# Designing a nanobody against an Asgard Trm112 family protein

The surface this nanobody covers on its target, a Trm112 family protein from the Asgard group, takes in a leucine-bearing helix near the N-terminus, several loops, and a C-terminal helix followed by a basic tail.

Target sequence: MKHRLMDLLACPIDKSWPLKLEISEEEIVSEEIPIPMQNEQTEVICNYFCNFKQFQLIEITNNEEEKVKLVDEIRKNVTLKDCKECFQIEIISGKLSCSVDENHQYKIKESIPVMLTEQQLKEIYGRKRK

Starting nanobody: EVQLVESGGGVVQPGRSLRLSCAASGFTISDYSMHWVRQAPGKGLEWIGNIEIDGNTFYNPSLKSLVTISRDDSTNTLYLQMNSLRAEDTAIYYCARNDDEYSFFGFPFESWGKGTLVTVSS

Structure prediction before any mutation:
């Protein structure tokens, strides 16, 4: 699992975001890992939260129609070099915790966050592949 | 090299419709389950739906009446039709290829596009 995924994952029960990551086992891979984006809008890969730097990339406003605002000055605190370093890390095992309800916890096993059961996957995506 | 490029995003008024495109290269989209997902600002990733190899579509129940997924095999392109857009539909929209080696949340980043921003604003 990559830190990048923390920008994307929310609690499947209460929708809280971002989740808290507790790492039990990680490794630093020596291979060059492809950075997925050549986004001309930013040099940073994450949209809203950099878990690697523990840094929020957005501003919360009081405007009901624009509660979340992207601010270029804030986003400059995370660089492409930071993202390249971040992508060299593989999280092997650990725990994802919901900030709203401490009973909502999800294990990372063999680099995979276990957030949905086989039954829940079937309910969301229709039928199983096989 | 596998590539996915989303397009068709922009600023639209509430109540309007919008069609997003996902151009695929380096593989044939009809050989894979293809997905649309989105991320609204300050929220996690939300699954929109998919189209299976056999052409059957499946949708997030909360979005089922608002969206339609299709593909054009002759142009190797995936589509997302969105109707009756609301401010809450403001998000970065991604297409993704389902890899047999990974769960839905474990998709390799190279199997995702860089996204297209949809802003629903009056």

Every structure and outcome here is a computed prediction, untested by experiment. Residues are numbered sequentially along each chain, without an antibody scheme.

At the start, the binder's framework residues Q39, P41, L45, I92 and Y94 meet target D7, L8, N47, Y48 and V68. In its CDR3 loop, F104 rests on target Y125, and F105 on target L9 and L116.

1. Is F104I+F105Y predicted to make a stronger binder than the starting design, or a weaker one? A weaker one. A branched side chain and an added hydroxyl may disturb the two phenylalanines' hydrophobic contacts, but the variant cannot be placed reliably, so the cause is uncertain.

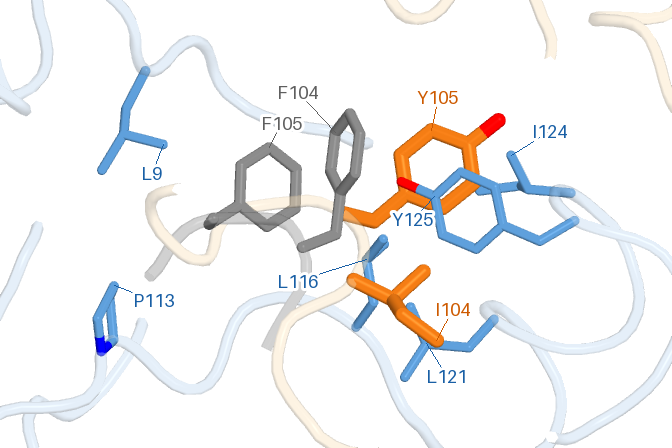
F104I+F105Y laid onto the earlier pose near target L9, L116 and Y125, with old side chains gray, new ones orange and target residues blue. Each close-up shows one of several predicted models, with close polar atoms joined by dashes; the text counts only contacts that most of the models share.

2. Does N98S+D100F reduce the modelled affinity? Yes, it does. Both original CDR3 residues graze target R129. Removing an acid near that arginine could cost some attraction, though no dependable pose emerges to confirm it.

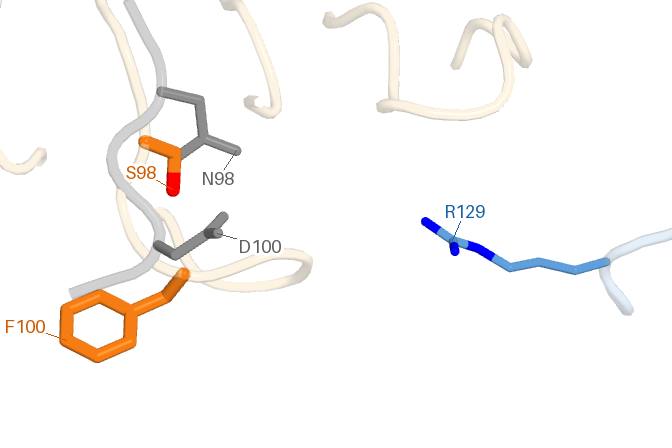
N98S+D100F with target R129.

3. Is D54Q+S103R expected to bind more poorly than the running best? No, about equally. Binder position 54, in CDR2, makes no lasting contact either way, and arginine at 103 only brushes target I112, as serine does.

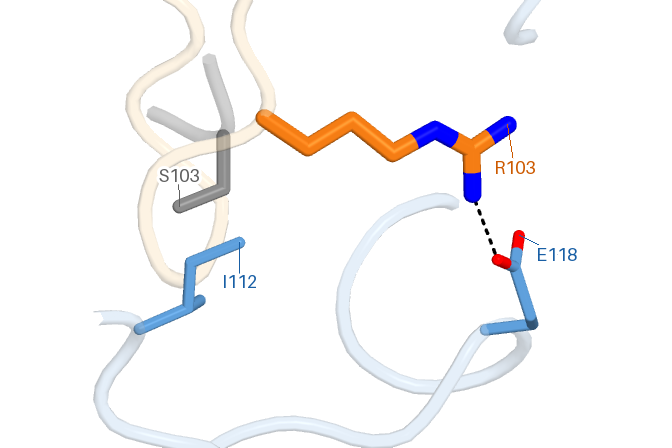
S103R with target I112 and E118.

4. In what direction, if any, does S33K+Y59Q move predicted binding? Downward. Neither binder S33 in CDR1 nor Y59 in CDR2 touches the target steadily, and the variant's placement is uncertain, so the contacts offer no explanation.

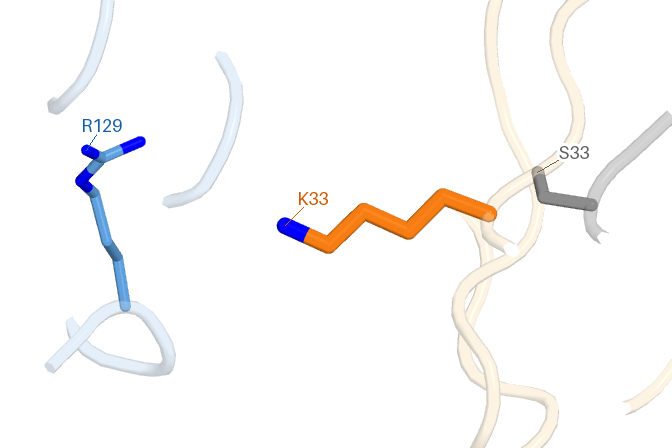
S33K with target R129.

5. What does I53L+F109M do to the computed interaction? Nothing notable. Binder position 53 stays unengaged. In CDR3, methionine keeps phenylalanine's packing against target R4 and P36 but loses target F87, suggesting that the ring is dispensable.

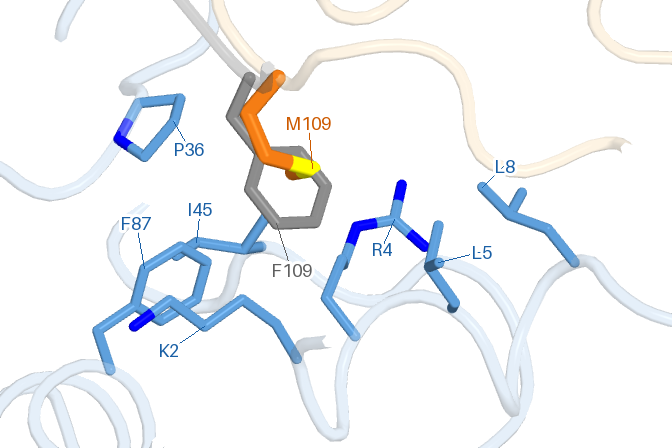
F109M with target R4, P36 and F87.

6. Which better describes H35W+F105Y, stronger or weaker than the running best? Stronger, by prediction, and it becomes the running best. In CDR1, where histidine makes no stable contact, the larger tryptophan reaches target Y125. Binder position 105 gives up target L9 and L116 for glancing contact with P12 and Y125. The new aromatic packing plausibly drives the gain, but neither substitution is tested alone.

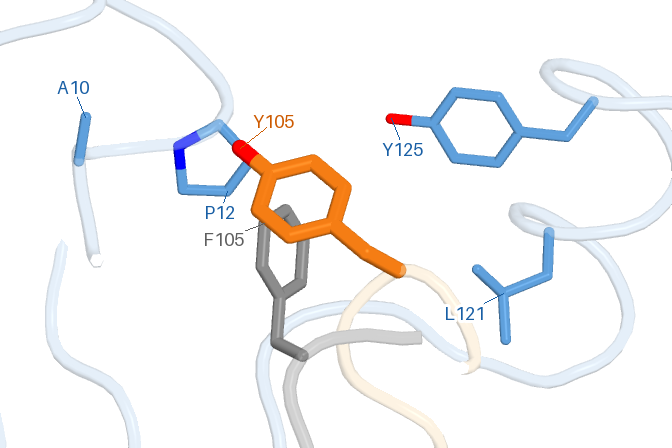
F105Y near target P12 and Y125, with the old binder laid onto the new pose.

7. Does F104D+G106R lower the expected affinity? No, it stays about the same, although the binder shifts. Aspartate skims target I112 through L116. Where glycine grazes target L121, arginine packs against and hydrogen-bonds to target Y125, but also nears target K15, whose like charge may cancel the benefit.

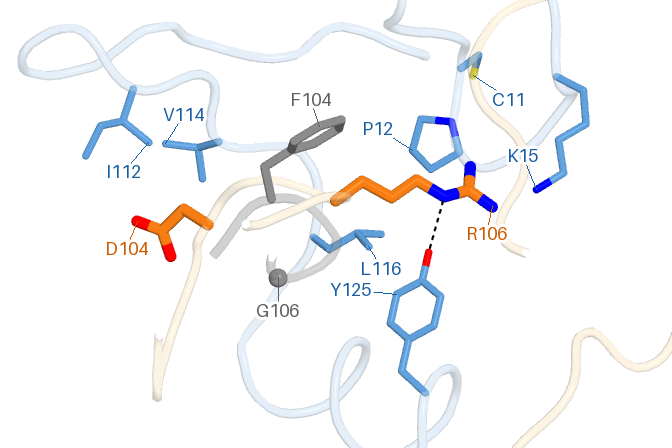
F104D+G106R near target K15, V114 and Y125, with the old binder laid onto the new pose.

8. Is F104Y+F109W a poorer binder in the prediction? No, an equivalent one. Tyrosine, like phenylalanine, sits loosely by target P113 and M115. Tryptophan trades target R4 and F87 for L5, L8 and L9, while binder Q39 loses its backbone hydrogen bond to target Y48. Gains and losses may balance.

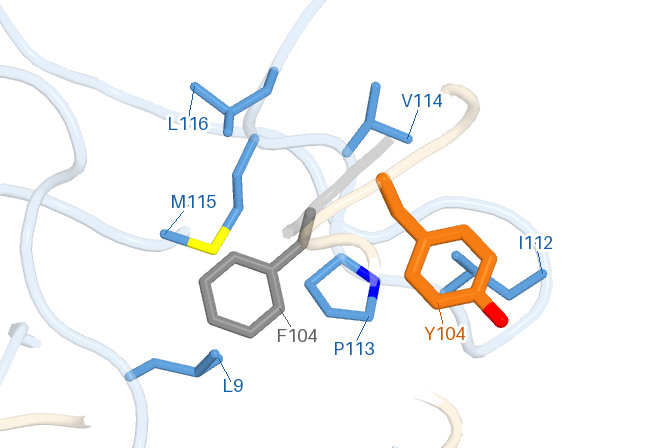
F104Y with target L9 and I112 through L116.

9. Which way does G106S+F109L move modelled binding? It stays put. Leucine preserves the packing against target R4 and F87 and adds P36, while serine finds no regular partner. Binder N50 gains a hydrogen bond to the backbone of target Y125, with no evident net benefit.

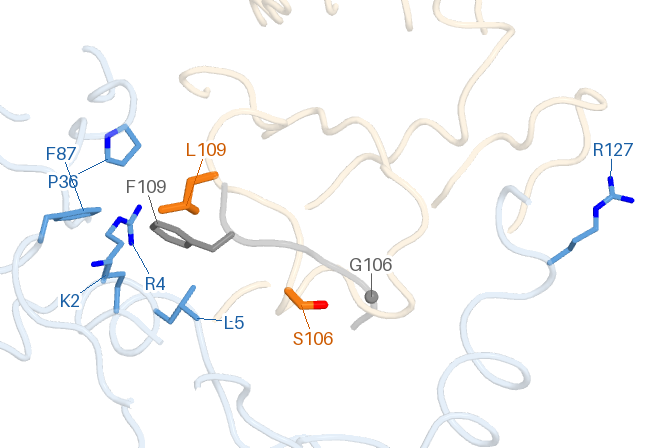
G106S+F109L with target R4, P36, F87 and R127.

10. What does I53Y+F58R do to the predicted interaction? It tightens it, and both CDR2 substitutions carry forward. Tyrosine lies against target K130, where isoleucine has no partner. Arginine keeps phenylalanine's contact with target G126 but lets go of Y125. An aromatic face suits a lysine's long, charged side chain, which may help, though the two effects cannot be separated.

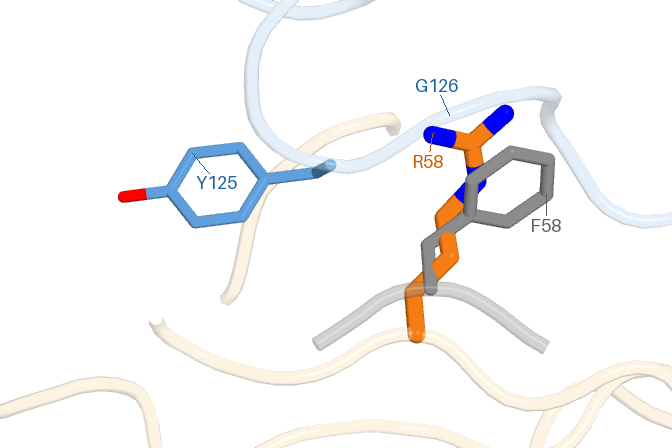
F58R with target Y125 and G126.

11. Is D54W+F104N computed to be stronger or weaker than the running best? Neither. Tryptophan replaces a salt bridge to target R127 with packing. Binder position 104 goes from brushing target Y125 to resting on I112 and V114, with backbone-to-backbone hydrogen bonds to target M115 and L116. Losing the salt bridge, along with several contacts of binder F109, may offset these gains.

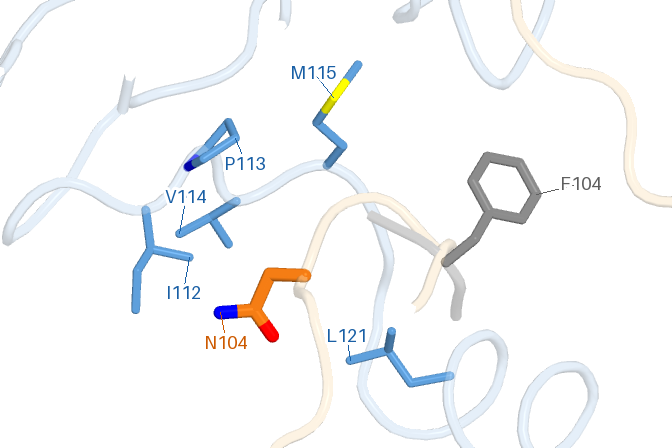
F104N near target I112, V114 and M115, with the old binder laid onto the new pose.

12. Does D100G+F109G reduce the predicted affinity? No, it raises it, giving a new running best. Binder position 100 still grazes target K128, while 109 surrenders its packing against target K2, R4, L5, P36 and F87. Yet binder F104 now pairs its backbone with target M115 and L116, and binder Y105 reaches target L5. Glycine's flexibility, at either site or both, may let CDR3 settle against this loop.

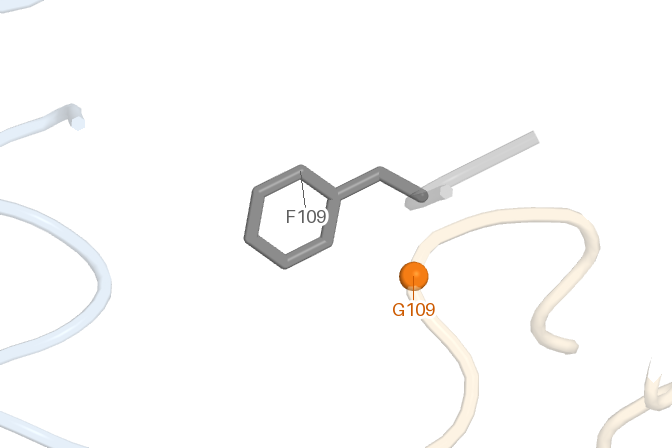
F109G, with the old binder laid onto the new pose and no target residue close enough to draw.

13. Is S103G+F107G a poorer binder than the running best? Yes, it is predicted to be far poorer. Serine's light contacts with target L121 and Y125 vanish, as does the hydrogen bond from binder F107's backbone to that tyrosine. The binder shifts, and its Y53 and F104 lose hydrogen bonds to target R127 and M115, respectively. Further glycines may leave CDR3 too floppy.

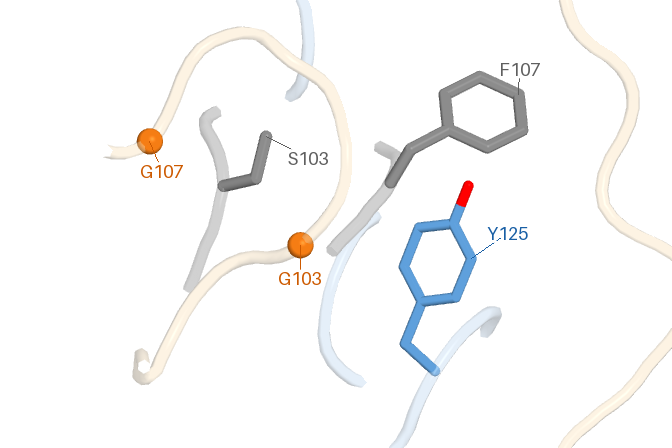
S103G+F107G with target Y125.

14. In what direction does S103V+Y105N move computed binding? Downward. Binder Y105 lies against target L5, L9, P113 and M115; asparagine keeps only M115, adding a hydrogen bond to the backbone of target A10. Valine loses serine's faint contacts, and binder F104 loses its backbone pairing. A small polar group probably fills this hydrophobic patch poorly, though valine may also distort the loop.

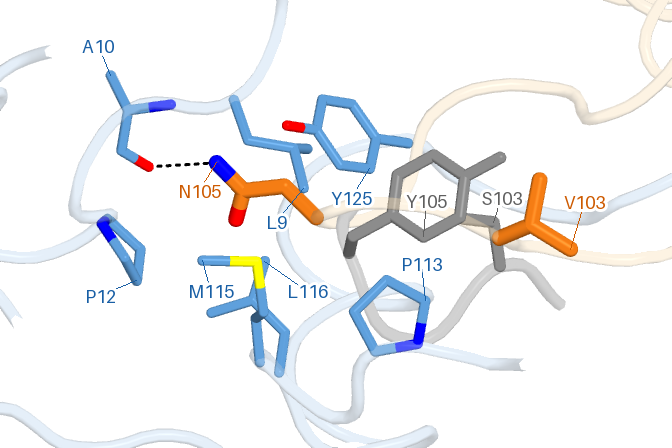
S103V+Y105N with target L9, A10, P113 and M115.

15. What does R58S+P108G do to the modelled interaction? It loosens it greatly. Arginine hydrogen-bonds to the backbone of target E123 and covers G126, whereas short serine scarcely reaches E123. Glycine loses proline's slight contact with target Y125, the pose moves, and binder Y53 releases target R127. Lost reach in CDR2, lost rigidity in CDR3, or both could be responsible.

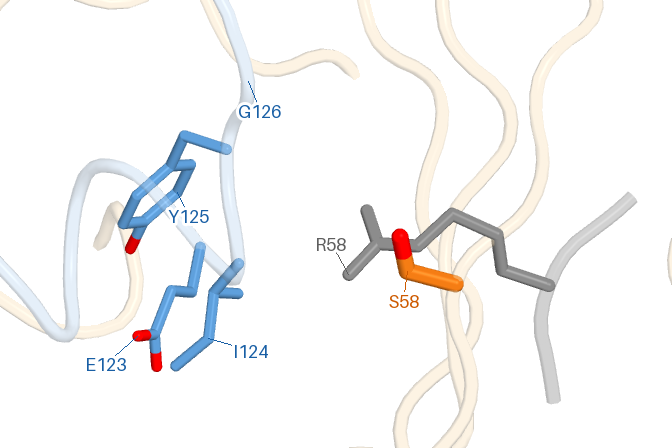
R58S with target E123 through G126.

16. Is F104I+F107I expected to be stronger or weaker than the running best? Weaker. Binder position 104 loses its packing against target I112 and V114 and its backbone pairing, merely skimming target L121 and Y125. Binder position 107 loses its hydrogen bond to target Y125. Isoleucine branches close to the backbone and may suit this loop's shape less well, despite being hydrophobic.

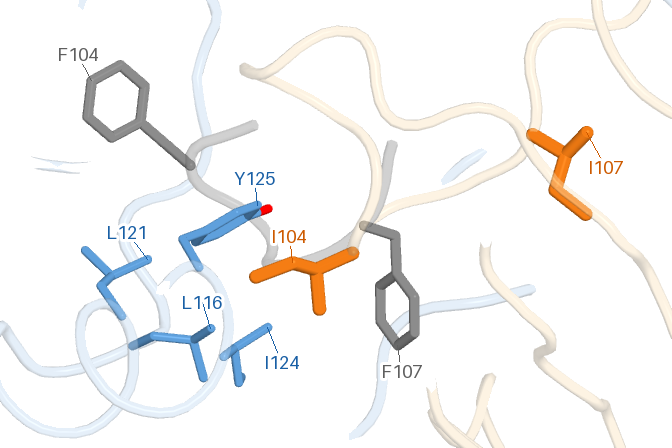
F104I+F107I near target L116, L121 and Y125, with the old binder laid onto the new pose.

17. Does W35H+R58Y reduce the predicted affinity? Yes, sharply. It removes the tryptophan lying against target I124 and Y125, and the arginine bonded to the backbone of target E123. Both may help hold the end of this helix, but without a trustworthy pose the new contacts are unknown.

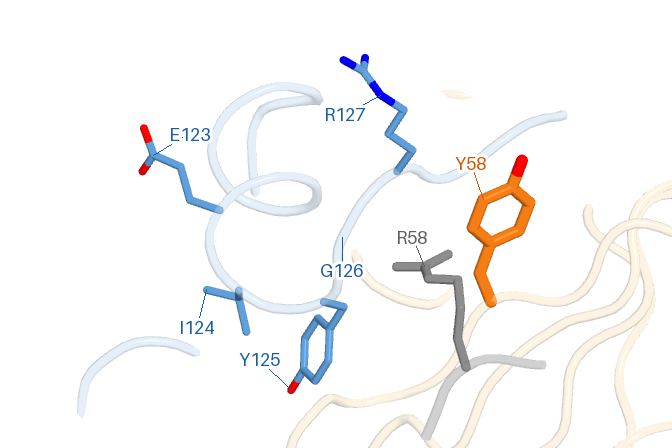
R58Y with target E123 through R127.

The overall best is the design from step 12. It carries H35W+I53Y+F58R+D100G+F105Y+F109G and is predicted to bind far better than the start, with a confidently modelled interface.

Final nanobody: EVQLVESGGGVVQPGRSLRLSCAASGFTISDYSMWWVRQAPGKGLEWIGNIEYDGNTRYNPSLKSLVTISRDDSTNTLYLQMNSLRAEDTAIYYCARNDGEYSFYGFPGESWGKGTLVTVSS

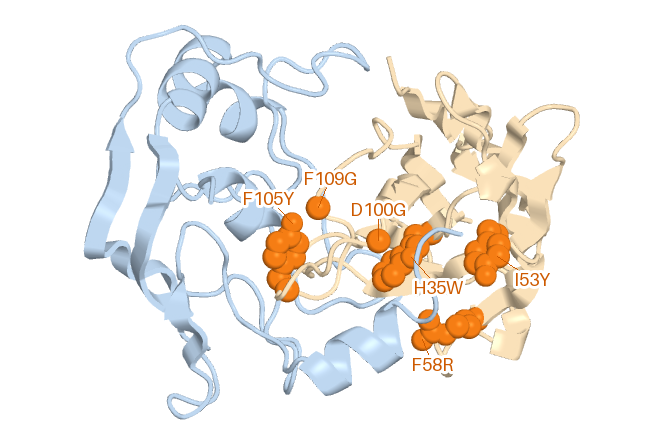
The whole final complex, with the target pale blue, the binder pale orange and side chains that differ from the start as orange spheres.

What does this target want from a binder? The predictions favor a grip on several neighboring patches. In the framework, Q39 and Y94 hydrogen-bond to target N47, P41 rests on target Y48, and L45 pairs its backbone with target L8, though no step varies these. Around the target's C-terminal end, they favor a large aromatic at binder 35 against target I124 and Y125, a long hydrogen-bond donor at binder 58 for the backbone of target E123, and tyrosine at binder 53 against target R127 and K130.

In CDR3, they favor phenylalanine at 104, its backbone paired with target M115 and L116, and tyrosine at 105 on the hydrophobic patch around target L5 and L9. Binder 104 tolerates several replacements in earlier designs, but both variants with isoleucine there fare worse. Binder 109 needs no bulk, and glycines at 100 and 109 together are favored.

The predictions argue against extending those glycines to binder S103, F107 and P108, and against shrinking binder 35, 58 or 105. Because every step pairs two substitutions, each preference at a single position remains an inference.